# Tuning a minibinder against a Pseudomonas LprI family protein

A methionine on a helix of the target offers a flexible, oily side chain, and phenylalanines from the starting binder rest against it. Around it lie other hydrophobic residues and loops rich in glycine and threonine. The target is a Pseudomonas protein of the lysozyme inhibitor LprI family, and the binder is a 75-residue minibinder.

Target sequence: MRFYLFAFGLTALVAFQPAFAMDEEDYSATFNTCLDESKGTTRDMLSCISAETKLQDTRLNEAYQNTMATFSDLQKAKLKETQRLWIKYRDANCSLYTNATGGTIDALNTASCLLDMTKARADELSRFTEQDPSL

Starting binder: LYLSRIVIGFLFPDPESLRAFEEFAEKHPDASEESLRAFAEFLLKQADKTTDPKLAERLRAFAKNTLADIAAMNQ

Here is the predicted structure of the unmutated complex.
Amino acid sequence: MRFYLFAFGLTALVAFQPAFAMDEEDYSATFNTCLDESKGTTRDMLSCISAETKLQDTRLNEAYQNTMATFSDLQKAKLKETQRLWIKYRDANCSLYTNATGGTIDALNTASCLLDMTKARADELSRFTEQDPSL
Amino acid sequence: LYLSRIVIGFLFPDPESLRAFEEFAEKHPDASEESLRAFAEFLLKQADKTTDPKLAERLRAFAKNTLADIAAMNQ
Repeated sequence: MRFYLFAFGLTALVAFQPAFAMDEEDYSATFNTCLDESKGTTRDMLSCISAETKLQDTRLNEAYQNTMATFSDLQKAKLKETQRLWIKYRDANCSLYTNATGGTIDALNTASCLLDMTKARADELSRFTEQDPSL
Repeated sequence: LYLSRIVIGFLFPDPESLRAFEEFAEKHPDASEESLRAFAEFLLKQADKTTDPKLAERLRAFAKNTLADIAAMNQ
């Protein structure tokens, strides 16, 4: 008996990267390319943020529907109510940046707030149906 | 002066420029015309320091927008 190692194949770190890439700080590659190609005008940046917000809203709606499909009737009712409250909270919270300076920075801060909160909510709801071996 | 994380990452992508902005923001916590004018000047100085022509263009464009906002506030 015996077998001594031919040790190659420590690729374990790669196995966790998809979970990190989904959860916290990553916007789409399209968003990063859009910003990288912009010239720094408010219009260009708002266009990039708006397109990414639409993508994240789609992610959120899909996560909501997938979660609804797995929830009991009691949990469905709770999720429906929390989503209504979250929409109202998001809009109210991001309105804090409207007219804060009176300049076009306010539009960027408001749009960034809406994007950040929408992505965070999509990430949060995705965890209910996420198939992660570490769970 | 508040900027979103998206705007900060766009203007100050390296640790040294981010630290410089953080120091600026500590000295200019409000959104007064004086602070916005100081911010536009800060951005132009950062644009002069970088060797990245794309980043310099971003910083100058954002400074121009900030100065245009100040001019509009005074009408």

Every structure and binding outcome here is computed rather than measured. Each variant mutates the baseline, meaning the best binder so far, and is compared with it.

## A61W

Binder Ala61 sits against target Gly40, so what does a much larger tryptophan do there? Predicted affinity stays about the same, and alanine remains. Trp61 also reaches target Lys39 and Thr41, but touching more of this loop brings no evident benefit.

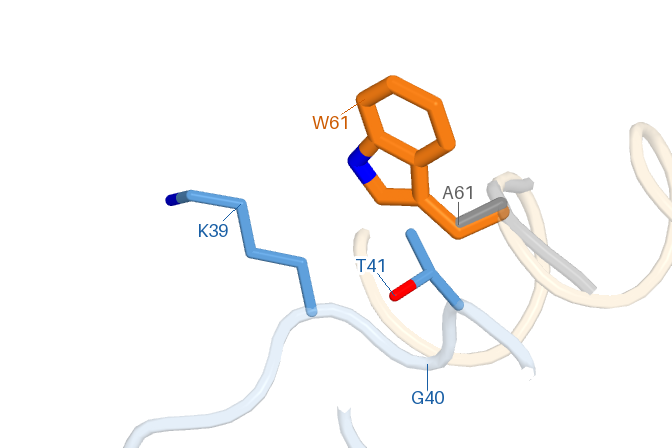
A61W beside target Lys39, Gly40 and Thr41, with the old side chain gray, the new one orange and target residues blue. Dashes in these pictures mark polar contacts in a single prediction; a bond that most other predictions lack is treated as absent in the text.

## A31G

Ala31, in a binder loop, leans on target Thr101. What happens without its methyl group? The variant is more likely to bind, by the model, and becomes the baseline. Gly31 only grazes target Thr101, but binder Leu36 now meets that residue, and binder Asn65 gains a hydrogen bond to target Thr104. Glycine's flexibility may let the nearby helices settle differently.

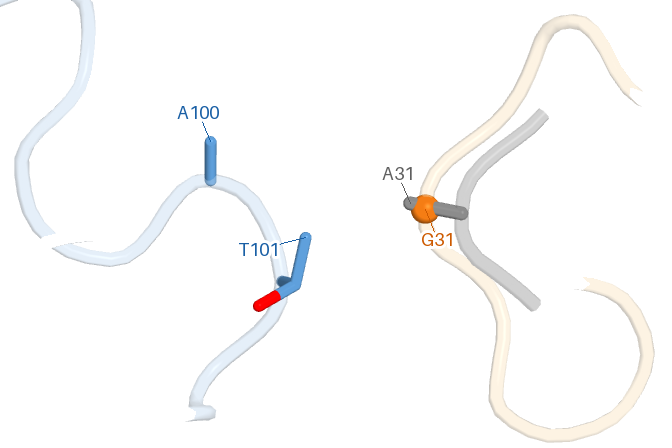
A31G near target Ala100 and Thr101.

## K27E

Does reversing a charge matter at Lys27, a residue of the binder's second helix with no lasting target contact? The model sees little difference, so lysine stays. Glu27 is equally uninvolved, and binder Leu3 loses contact with target Ile105 at no apparent cost.

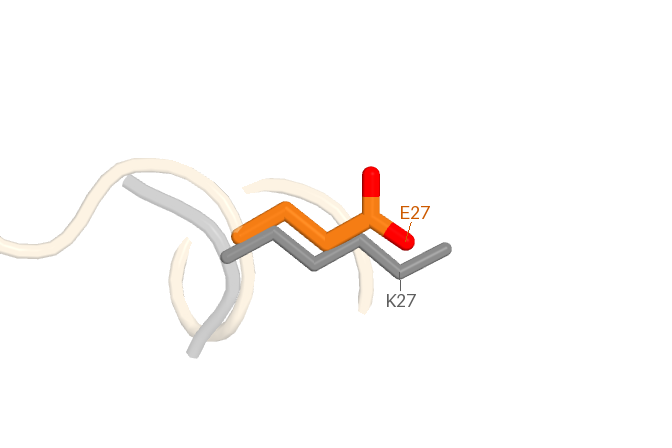
K27E, with no target residue close enough to draw.

## N65D

Asn65, on the binder's fourth helix, hydrogen-bonds to target Thr42 and Thr104. How does its charged counterpart, aspartate, compare? Predicted affinity increases, and the mutation is kept. Asp65 gives up target Thr104 and nestles against target Thr42, bonding to its backbone and side chain. A carboxylate accepts hydrogen bonds well from backbone amides and hydroxyls, which probably suits this spot.

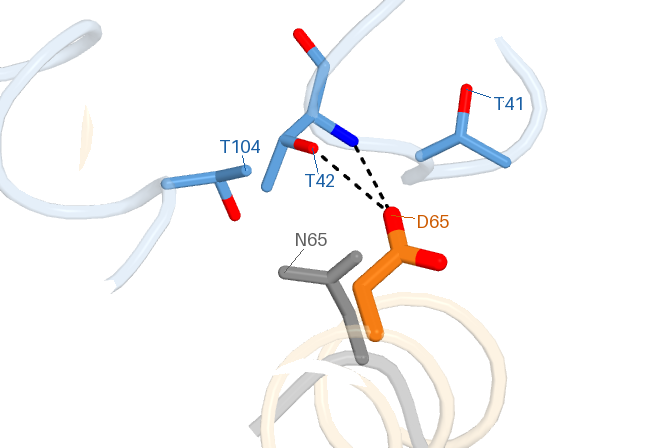
N65D among target Thr41, Thr42 and Thr104.

## L1P+K54L+E57F

Binder Leu1 brushes target Thr101, binder Glu57 brushes target Lys39, and binder Lys54 holds target Asp36 by a salt bridge and a backbone hydrogen bond. What if all three change? The result is a large predicted loss, and the baseline stands. Phe57 lies against target Lys39, but Pro1 and Leu54 make no stable contact, and binder Leu36 leaves target Thr101. The missing salt bridge is a plausible cause, though no variant isolates it.

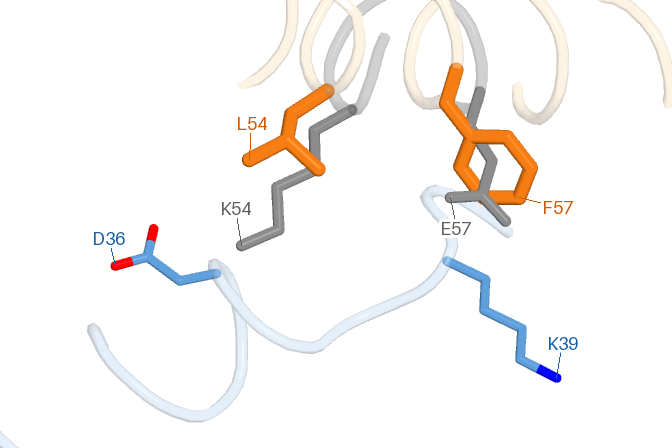
E57F and K54L with target Asp36 and Lys39.

## I6Y

On the binder's first helix, Ile6 fits against target Tyr27, Phe31 and Ser112. How does tyrosine fare there? It is computed to be unfavorable and is dropped. Tyr6 keeps those neighbors, reaches target Leu115, and hydrogen-bonds to target Tyr27 and Asp116. These richer contacts do not explain the result, although burying a bulky, polar-tipped ring may carry a cost.

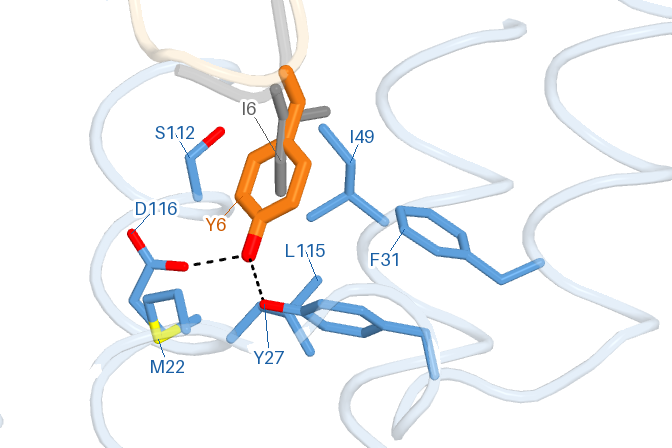
I6Y surrounded by target Tyr27, Phe31, Ser112, Leu115 and Asp116.

## Y2W+V7Q+R58V

Binder Tyr2 rests on target Tyr97 and Asn109, binder Val7 touches target Leu108, and binder Arg58 pairs with target Asp36 beside Gly40. What comes of replacing them together? Predicted affinity decreases sharply, and none is kept. The model cannot place this binder reliably, so there are no new contacts to read and no single mutation to blame.

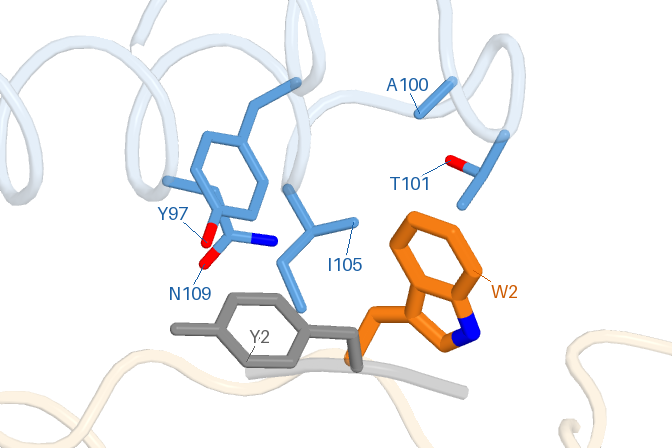
Y2W near target Tyr97, Ile105 and Asn109.

## I6L+L36Y+D65A

Binder Ile6 meets the patch around target Phe31, binder Leu36 touches target Thr101, and binder Asp65 bonds to target Thr42. How do leucine, tyrosine and alanine serve in their places? By the model, the variant is far less likely to bind, and it is discarded. Its position on the target is uncertain. Alanine cannot make aspartate's side-chain hydrogen bonds, but the other mutations could also contribute.

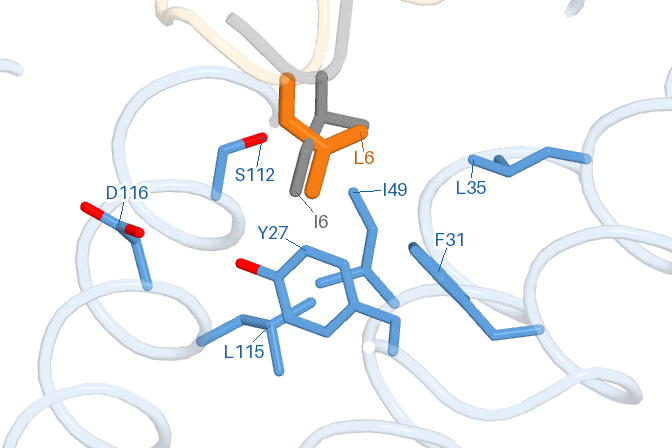
I6L with target Tyr27, Phe31, Leu35 and Ile49.

## Y2A

Binder Tyr2 lies against target Tyr97 and Asn109, with a backbone hydrogen bond to the latter. What does trimming it to alanine do? It brings a predicted loss, so tyrosine stays. Ala2 keeps the backbone bond but loses the packing, while binder Ile6 parts from target Phe31 and binder Phe39 from target Ile105. The ring probably helps seat this side of the interface.

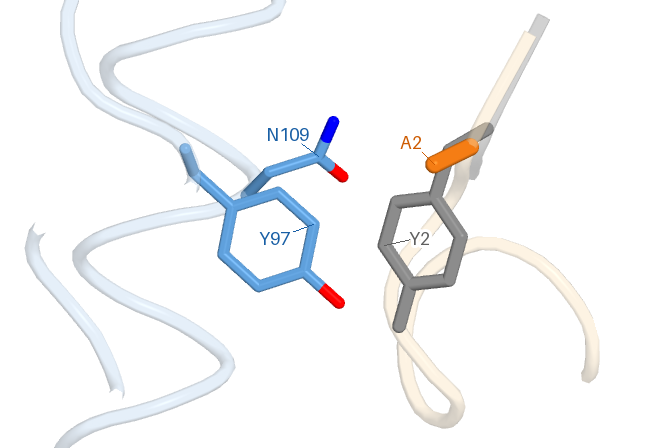
Y2A beside target Tyr97 and Asn109.

## R5Y

Arg5, on the binder's first helix, only skims target Phe20. Would an aromatic ring behave differently? Predicted affinity decreases, leaving the baseline unchanged. Tyr5 makes only glancing contact with target Ala15 and Phe20, which offers no clear explanation.

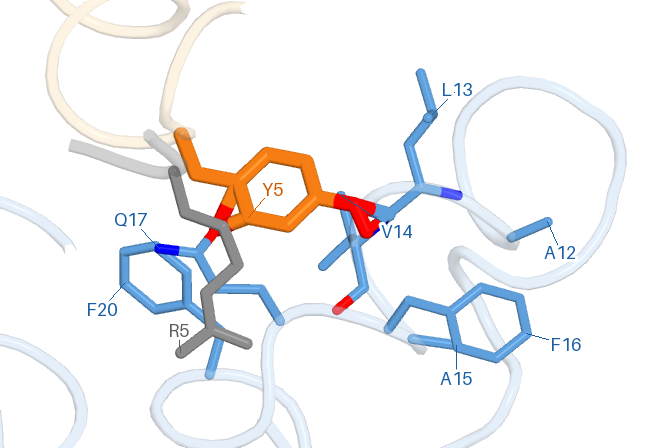
R5Y near target Ala15, Phe16 and Phe20.

## D69E

Binder Asp69 sits against target Gly103 and Thr104, hydrogen-bonding to the threonine's backbone and side chain. What if the same charge reaches one carbon farther? The mutation is computed to be unfavorable and is set aside. Glu69 still touches target Thr104, but the hydrogen bonds vanish, suggesting that aspartate's shorter reach positions the carboxylate for them.

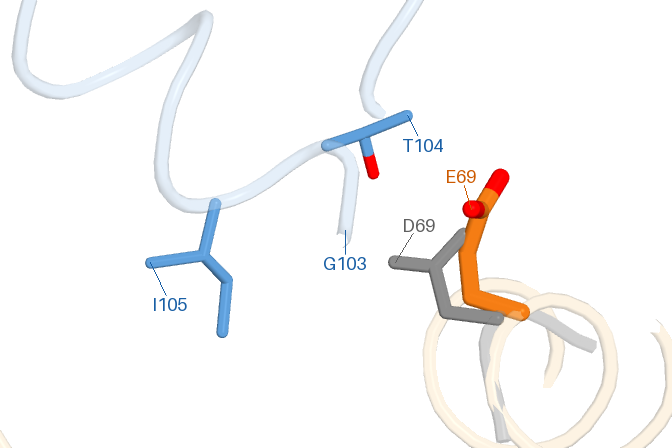
D69E with target Gly103, Thr104 and Ile105.

## R5P+F10V+E26R

Binder Phe10 covers target Leu35, Gly40 and Met45, while binder Arg5 hardly reaches the target and binder Glu26 has no steady partner there. How does this triple replacement turn out? It yields a predicted gain, and all three mutations join the baseline.

Val10 retains target Leu35 and Met45, while Pro5 and Arg26 make no lasting contact. Binder Ile6 now reaches target Leu35, and binder Arg58 adds packing against target Asp36 and a bond to the backbone of target Ser38. A smaller residue 10 may allow closer seating, and proline may steady the start of the helix, but their contributions cannot be separated.

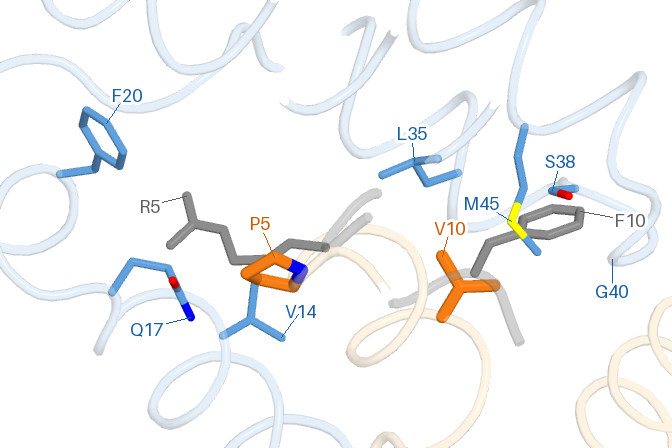
F10V and R5P with target Phe20, Leu35, Gly40 and Met45.

## F12L+F39Y+D65E

Binder Phe12 has no stable target contact, binder Phe39 touches target Ile105, and binder Asp65 engages target Thr41 and Thr42. What is the effect of three chemically conservative swaps? Together they are computed to be strongly unfavorable and are not kept. Glu65 still bonds to target Thr42, but Tyr39 loses target Ile105. The binder also shifts, breaking contacts at its residues 6, 58 and 61. Added length at 65 or polarity at 39 might drive that movement.

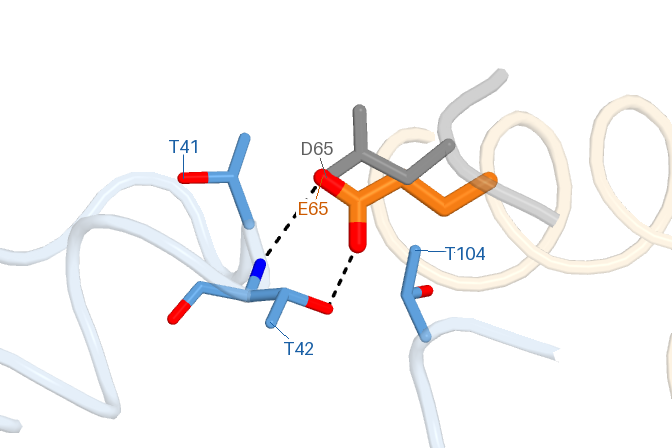
D65E beside target Thr41, Thr42 and Thr104.

## D14N

Asp14 lies in a binder loop without a regular target partner. Does removing its charge register? Predicted affinity is essentially unchanged, and aspartate remains. Asn14 also finds no partner, which probably explains the indifference.

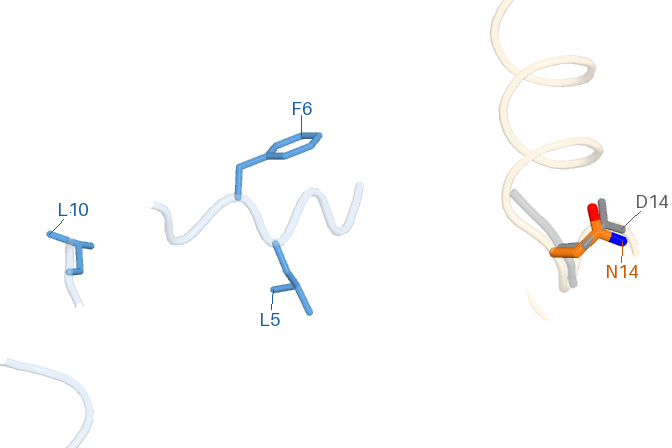
D14N with target Leu5, Phe6 and Leu10.

## E57A

Binder Glu57 just grazes target Lys39, so what does shortening it to alanine change? The mutation is computed to be neutral, and the baseline holds. Ala57 grazes the same lysine, suggesting that the opposite charges contribute little here.

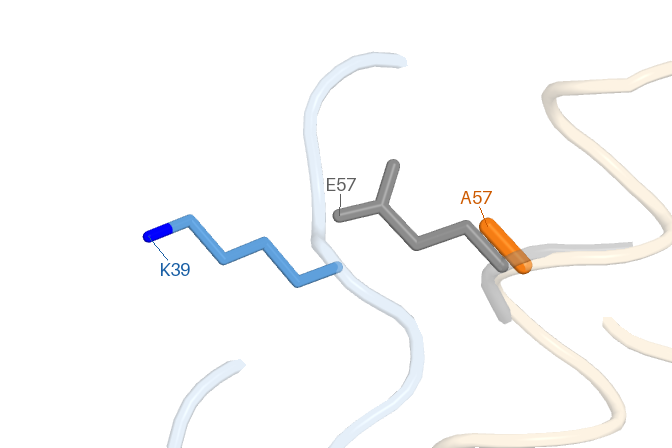
E57A next to target Lys39.

## R58Q

Binder Arg58 forms a salt bridge with target Asp36, bonds to the backbones of target Asp36 and Ser38, and lies along target Lys39 and Gly40. How does uncharged glutamine compare? The variant is about as likely to bind, by the model, and arginine stays. Gln58 loses the salt bridge but preserves the backbone bonds and loop packing, which may matter more than the charge.

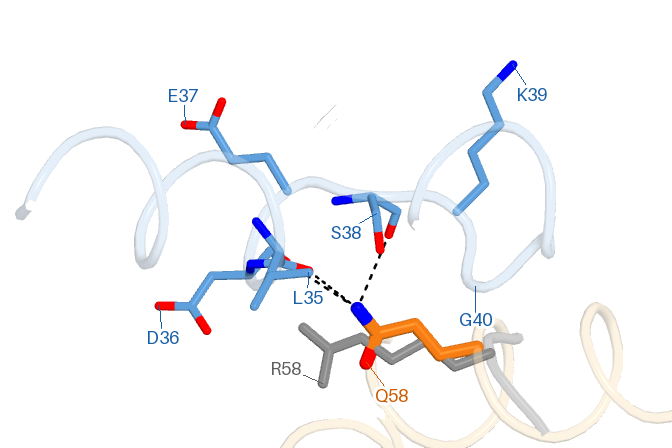
R58Q along target Asp36, Ser38, Lys39 and Gly40.

## A31G+N65D+R5P+F10V+E26R

The best design carries these five mutations. It shows a large predicted gain over the start, and its interface is modelled with confidence.

Final binder: LYLSPIVIGVLFPDPESLRAFEEFARKHPDGSEESLRAFAEFLLKQADKTTDPKLAERLRAFAKDTLADIAAMNQ

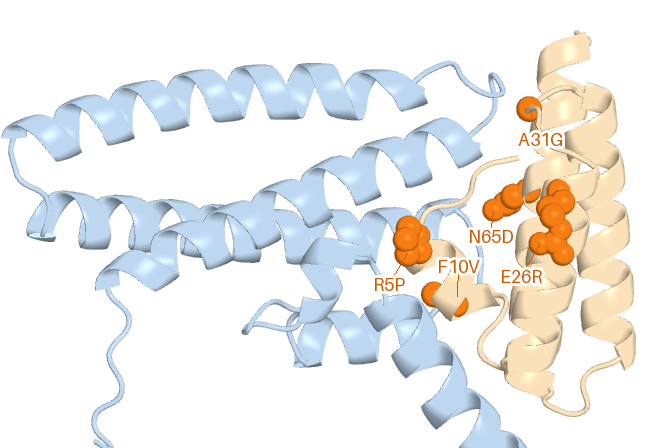
The whole final complex, with the target pale blue, the binder pale orange and side chains that differ from the start as orange spheres.

## What this target wants from a binder

The predictions favor a hydrophobic center with short polar side chains at its edge. Binder Ile6, Val7, Val10, Phe39 and Phe62 cover the surface formed by target Phe31, Leu35, Met45, Ile105 and Leu108. At binder position 6, isoleucine is preferred to tyrosine, while position 2 does better with tyrosine's ring against target Tyr97 than with alanine.

At the edge, the model favors aspartates at binder positions 65 and 69, bonding to target Thr42 and Thr104 respectively, and glycine at binder position 31. Binder position 58 accepts arginine or glutamine, both able to reach the target backbone. Keeping binder Lys54 opposite target Asp36 looks prudent, though that evidence comes from a combined variant.

The predictions argue against lengthening Asp69, stripping the ring from Tyr2, or choosing large aromatics simply because they touch more of the target. Extra contacts leave predicted affinity level at binder position 61 and accompany a predicted loss at position 6.